The target is a bacterial YbbR-like domain-containing protein, possibly a single domain of it.

Target sequence: MRVQTNDPDQPVTQIFVTANVLADIEVTPSLLRFGKDLSFAQVTVKSYVDAPVELREIRTDPHLKATVSAQAIPAHGEVVVSAELIKEKIPEFVKGHVGGLVEITTNLESMPTIHIPIWAQKP

Starting nanobody, numbered sequentially along its chain: DVQLVESGGGLVQAGGSLGLSCAASGTIYTLNIRGWYRQAPGKQREMVATSFKGEPPDYADSAKGRFTISRDNAKNTVYLQMNSLKPEDTAVYYCNYYDFRSFRDSGEYWGQGTQVTVSS

Co-folded model of the target and the binder:
């Protein structure tokens, strides 16, 4: 499936099953990046939709715990998504980093699921 | 599937420069993290540099000011320019791609490694 972007500086790209973030939902920064203490990370999720966007189910990998600041994103508003690492559930690493995913289902047809990756560099 | 091809390693005199590259084949989502790691004999593998799409990269303290990570998303490639090389930089250098796909499946890929040797 191919998605046309509306950014004049971005040519047509081939994207599978992914909605254009600039059109409806923007996550800033694009991932939950944990600092050296591995305690806490957050992102802002902004909606450009003219109606509230309902946030239904939060799904995470086992080593993650996530919360949202509200159960809906107001029209042209924003919410904060916060994440914590559950340190006793972090897999043993020889690679020096921790990845994972926070997924939030919505009522928005153009983006029924918001995917927010996480990244932590093992100290 | 995705395979990583590293190149650019070799032997260089202290104070010299090397450029490493790592190209990925296959389909990768646009949200991916690319990095360079290294492992010296008898030591643990350590991060050298990590590239994020649209955000500033991270560098290990030992690399700051001397190494520069960059990426070419159209070619699915990550680069590491290493300047002012020291004998302590001698290691096998590995590239890493971390590709977010779905709730339960994260694509993590490692190269085979390329030897960098810095002679005094």
């Amino acid at each position: 499936m191919r998605v046309q972007t509306n950014d004049p500086d971005q040519p047509v790209t081939q994207i599978f099953v992914t909605a254009n973030v600039l059109a409806d939902i923007e996550v800033t920064p694009s991932l939950l990046r944990f600092g050296k203490d591995l305690s806490f990370a957050q992102v802002t999720v902004k909606s450009y939709v003219d109606a509230p966007v309902e946030l239904r189910e939060i799904r995470t990998d086992p080593h993650l715990k996530a919360t949202v600041s509200a159960q809906a994103i107001p029209a042209h508003g924003e919410v904060v998504v916060s994440a914590e690492l559950i340190k006793e559930k972090i897999p043993e690493f020889v690679k020096g980093h921790v990845g994972g995913l926070v997924e939030i289902t919505t009522n928005l047809e153009s983006m029924p699921t918001i995917h927010i990756p996480i990244w932590a560099q093992k100290p | 599937d995705v395979q990583l091809v590293e190149s650019g390693g070799g032997l260089v005199q202290a104070g010299g420069s090397l450029g490493l590259s790592c190209a990925a084949s296959g389909t990768i989502y646009t949200l991916n993290i690319r990095g360079w790691y290294r492992q010296a004999p008898g030591k643990q593998r350590e991060m050298v540099a990590t590239s994020f799409k649209g955000e500033p990269p991270d560098y290990a303290d030992s690399a700051k000011g001397r190494f520069t990570i960059s990426r070419d998303n159209a070619k699915n490639t990550v680069y590491l320019q290493m300047n002012s090389l020291k004998p302590e930089d001698t290691a096998v250098y590995y590239c890493n791609y971390y590709d977010f796909r779905s709730f339960r499946d994260s694509g993590e890929y490692w190269g085979q490694g390329t030897q960098v040797t810095v002679s005094s």

All structures and binding effects described here are computed, and none has been measured.

In the binder's CDR2, F52 rests against the target's L31, R33 and W119. What does F52→R do?

Result: The mutant ranks worse than the parent sequence, meaning the best design so far, and has no reliable pose. Arginine probably suits this partly hydrophobic patch poorly and may repel the target's R33.

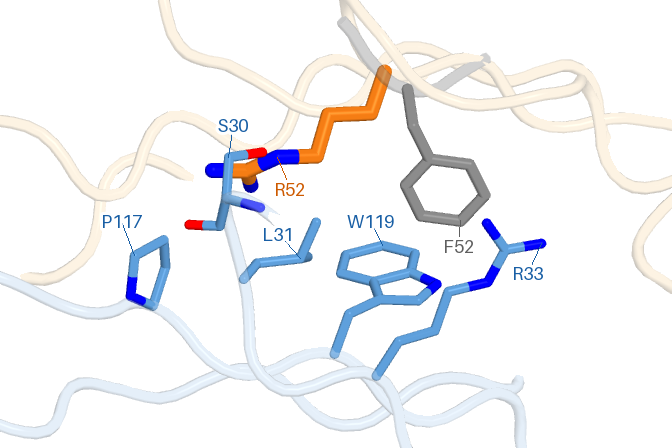
F52→R overlaid on the earlier pose near target L31, R33 and W119, with the old side chain gray, the new one orange and target residues blue. In every panel, a dashed line is a polar contact in that particular model; some don't hold up in repeat predictions, and the text doesn't count them.

Binder T50, also in CDR2, leans on the target's W119. How does T50→S fare?

Result: It is expected to hurt, and the binder's placement becomes uncertain. Serine lacks threonine's methyl group, which may help seat the tryptophan.

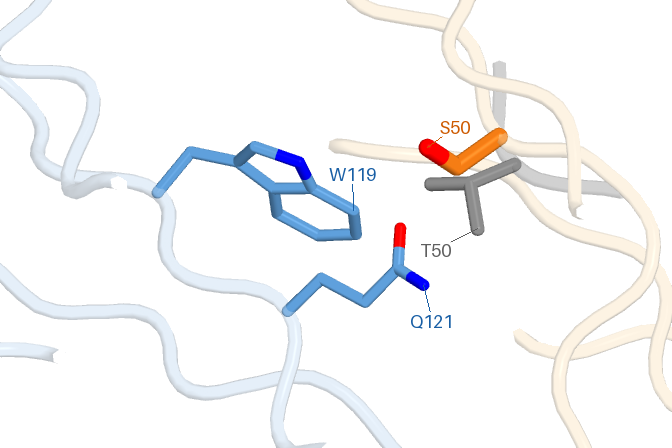
T50→S beside target W119 and Q121.

S106 in the binder's CDR3 has no lasting contact with the target. What happens with S106→H?

Result: A predicted gain makes this the parent sequence. H106 only grazes target D61, but binder R104 gains a backbone hydrogen bond to D61 and binder F100 meets target G99. Binder E55 loses its salt bridge to target R33. The benefit may come from settling the surrounding loop.

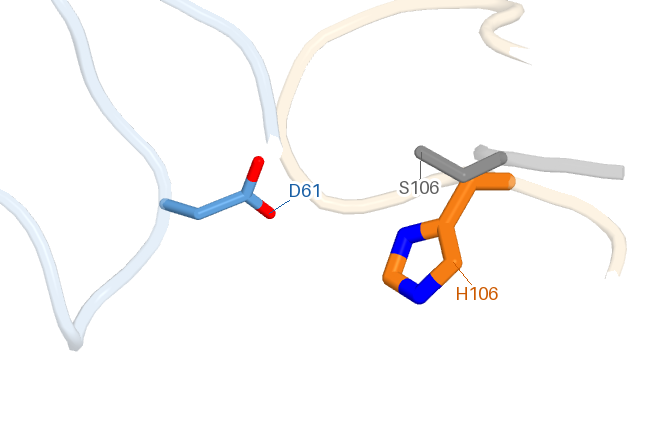
S106→H near target D61.

Binder F52 now contacts target S30, L31 and P117, while binder P56 brushes target R33. In CDR3, F103 lies against target R59, T60 and E103, with a backbone hydrogen bond to the last. What comes of F52→L/P56→W/F103→L?

Result: The mutant ranks far worse and cannot be placed with confidence. Two aromatic rings go and a rigid proline gives way to a bulky residue, but this mutant cannot separate their effects.

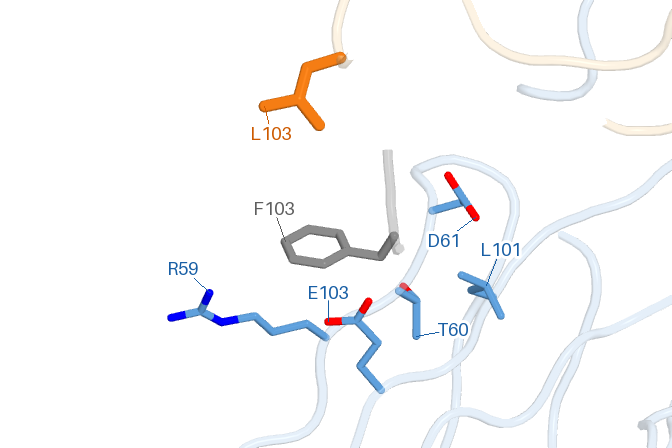
F103→L overlaid on the earlier pose near target R59, T60 and E103.

In the binder's CDR3, Y98 touches target G99 and W119, F100 covers G99, G100, P117 and W119, and R101 just reaches L101. How does Y98→F/F100→L/R101→M compare?

Result: It is predicted to destabilize the complex considerably. The pose moves, and although all three new side chains find contacts, L100 misses the target's glycines and binder F103 leaves target R59 and T60. A flat ring may cover glycines better than leucine does, though no replacement can be blamed individually.

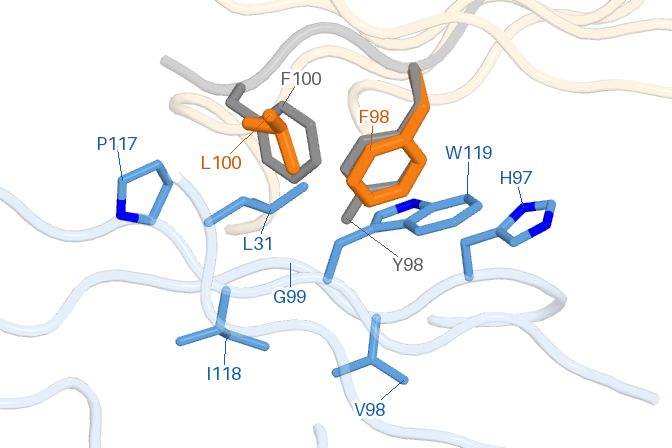
F100→L and Y98→F near target G99, P117 and W119, with the old binder overlaid on the new pose.

Binder F103 still sits on target R59, T60 and E103. What about F103→P?

Result: This is predicted to stabilize the complex and is carried forward. Proline keeps those neighbors and adds target D61, against which binder H106 now settles too. It cannot donate a backbone hydrogen bond, but it may hold the loop in a favorable bend.

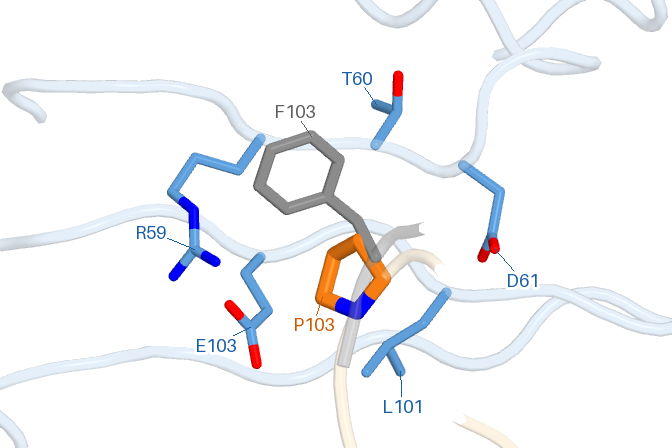
F103→P among target R59, T60, D61 and E103.

The binder's E108, in CDR3, hydrogen-bonds to target H97. What follows from E108→Y?

Result: The predicted loss is large. Tyrosine reaches target F93, V94 and the G99 backbone, but the H97 bond goes, the pose changes, and binder Y98 and F100 both leave target W119. The new contacts seem a poor trade for that aromatic packing.

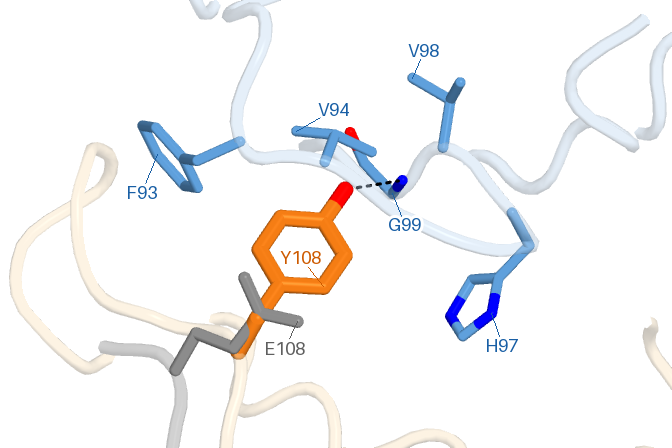
E108→Y near target F93, V94, H97 and G99.

In CDR1, binder I33 presses against target W119. How does I33→Y rank?

Result: It ranks much worse. Tyrosine keeps W119 and adds target L31, so the contacts alone do not explain the loss. The ring may be too bulky for this spot.

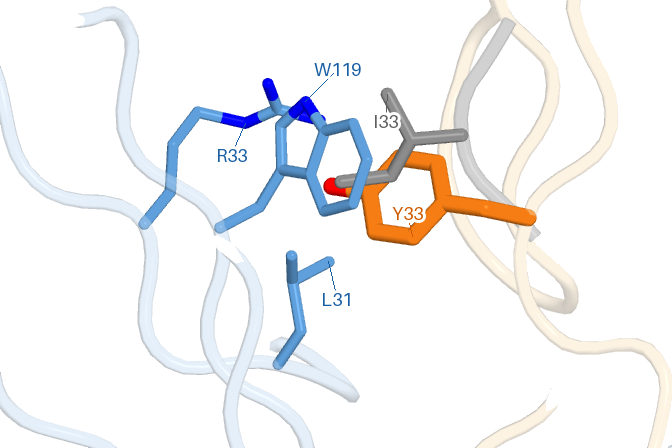
I33→Y beside target L31 and W119.

R104 in the binder's CDR3 touches target P62 and makes a backbone hydrogen bond to D61. What is the effect of R104→G?

Result: It is expected to help, and the mutant becomes the parent sequence. The D61 bond survives, since it needs no side chain. Binder Y98 gains a hydrogen bond to the target's G99 backbone, while F100 loses touch with G99. Glycine may ease the turn after P103.

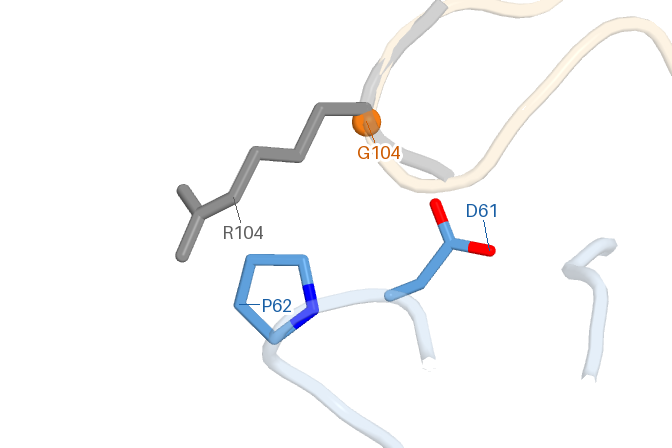
R104→G next to target D61 and P62.

Binder E55, in CDR2, rests on target P29 and hydrogen-bonds to both the backbone and side chain of S30. What does E55→Q change?

Result: The predicted loss is severe, with no dependable pose. Glutamine is similar in size but neutral, suggesting that this loop needs the strong hydrogen-bond acceptors of a carboxylate.

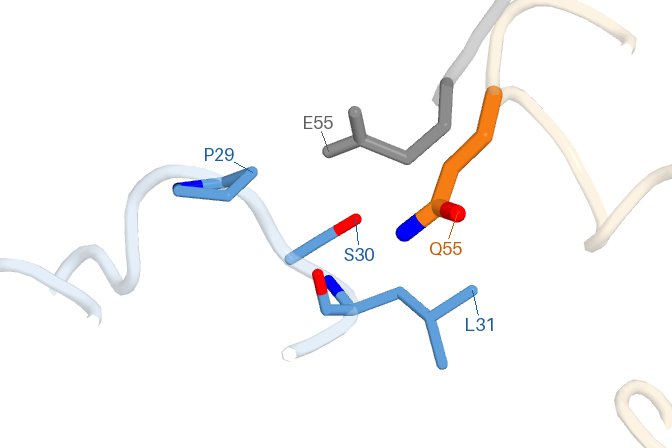
E55→Q overlaid on the earlier pose near target P29, S30 and L31.

Binder F52 continues to span target S30, L31 and P117. How does F52→L behave alone?

Result: It is expected to hurt badly. Leucine retains only L31, and losing a close approach between like charges, binder R45 and target K95, does not compensate. Together with the arginine mutant, this suggests that the site needs a broad ring as well as hydrophobicity.

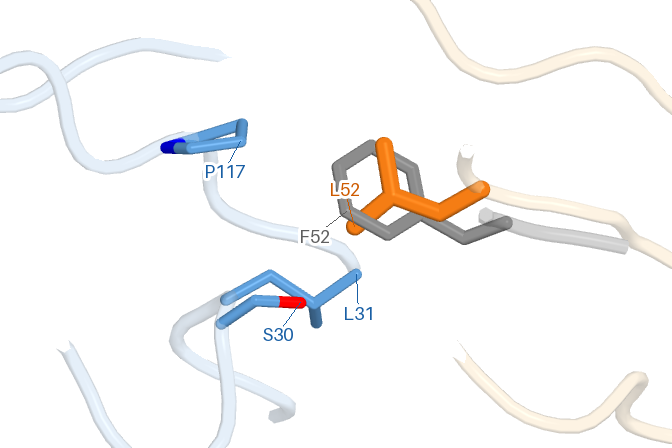
F52→L near target S30, L31 and P117.

Binder R34 in CDR1 makes no consistent target contact. In CDR2, K53 skims target S30 and D58 forms a salt bridge with target R33. Where does R34→M/K53→N/D58→E land?

Result: The mutant ranks better, and all three replacements are kept. M34 stays clear of the target, N53 still skims S30, and E58 preserves the salt bridge. Target L101 now touches binder P103 instead of H106. Such small differences offer no clear explanation, and no single replacement can take the credit.

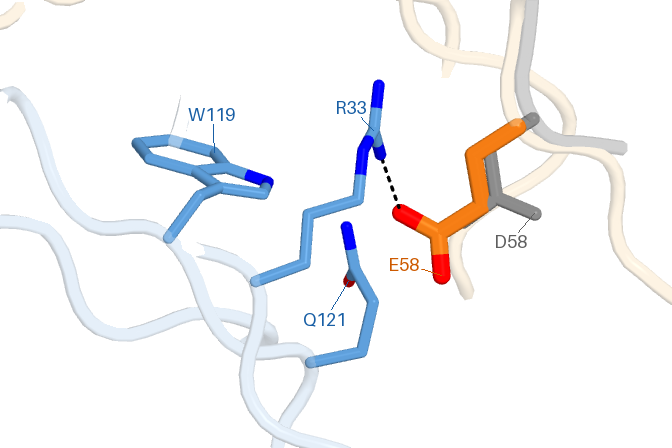
D58→E near target R33, W119 and Q121.

The binder's H106 now hydrogen-bonds to target D61 and lies against D61 and G100. What does H106→R bring?

Result: It brings a large predicted loss. Arginine forms a salt bridge with D61 and keeps G100, while binder P103 loses target L101. Histidine's compact ring may fit better than either short serine or long, flexible arginine, even with that charge pair available.

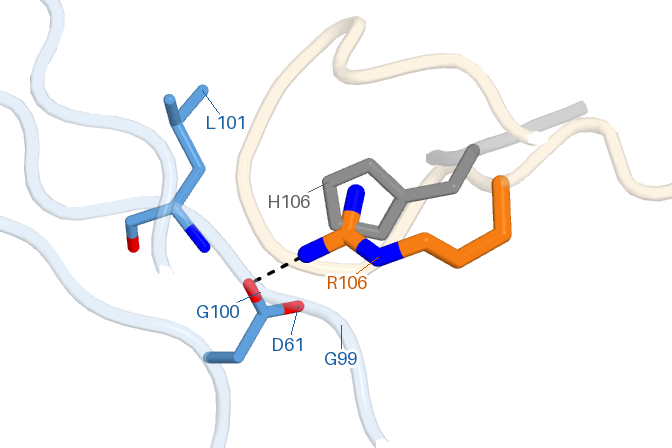
H106→R beside target D61, G100 and L101.

Binder T50 now only lightly touches target R33, W119 and Q121. E55 holds target P29 and S30, and P103 nestles among target R59, T60, D61, L101 and E103. What happens with T50→L/E55→Y/P103→D?

Result: The complex is predicted to be strongly destabilized. In an altered pose, L50 meets W119 and Y55 spreads along the target's P29 to R33 stretch, but without the S30 hydrogen bonds. D103 makes no stable contact, and binder G104 loses its bond to D61. Aspartate may be repelled by target D61 and E103, though its share of the loss is unknown.

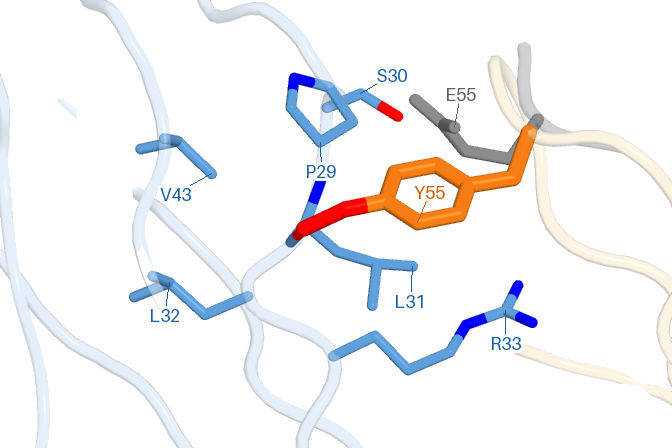
E55→Y near target P29, S30, L31 and R33, with the old binder overlaid on the new pose.

Binder I33 contacts target W119, F100 covers target G100, P117 and W119, and E108 bonds to target H97. How does I33→L/F100→M/E108→I turn out?

Result: It ranks far worse, and no trustworthy pose emerges. The mutant reshapes two partners of W119 and removes a hydrogen-bonding group, any of which could contribute.

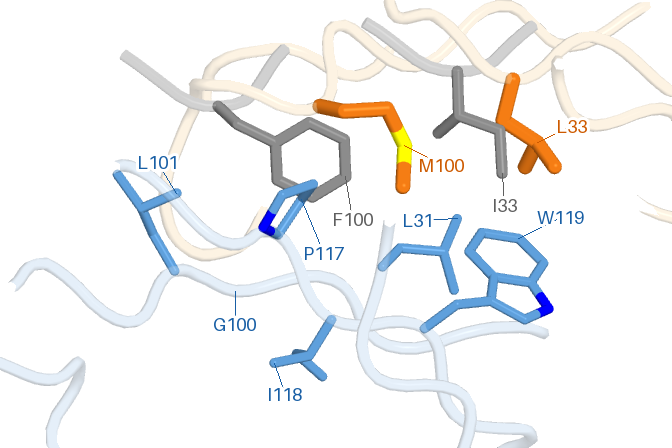
F100→M and I33→L near target G100, P117 and W119.

The best design overall carries R34→M/K53→N/D58→E/F103→P/R104→G/S106→H. It ranks far better than the start, and its interface is predicted with confidence.

Final sequence: DVQLVESGGGLVQAGGSLGLSCAASGTIYTLNIMGWYRQAPGKQREMVATSFNGEPPEYADSAKGRFTISRDNAKNTVYLQMNSLKPEDTAVYYCNYYDFRSPGDHGEYWGQGTQVTVSS

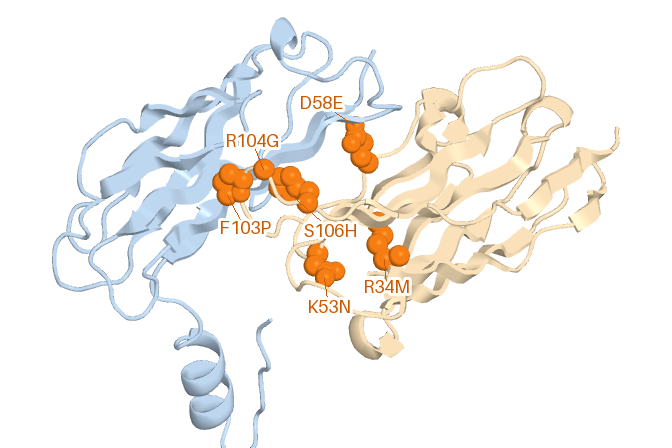
The final complex, with the target pale blue, the binder pale orange and side chains that differ from the start as orange spheres.

Against this target, the predictions favor close nonpolar packing across W119, P117, L31 and the neighboring glycines. The binder supplies it with a compact isoleucine at 33 and aromatic rings at 52, 98 and 100, although the last two were only replaced alongside other residues. Threonine is preferred to serine at binder position 50.

Around that patch, the predictions favor acidic binder side chains: E55 for target S30, E58 for R33 and E108 for H97. Binder framework residues Y37 and W110 also meet H97, and M47 meets Q121, but their importance is untested. Near target D61, the favored CDR3 has proline at 103, glycine at 104 and histidine at 106.

The predictions argue against losing the ring at binder position 52, neutralizing 55, placing tyrosine at 33 or 108, or using arginine at 106. An added contact or salt bridge is not in itself a predicted gain, especially when established contacts are given up for it.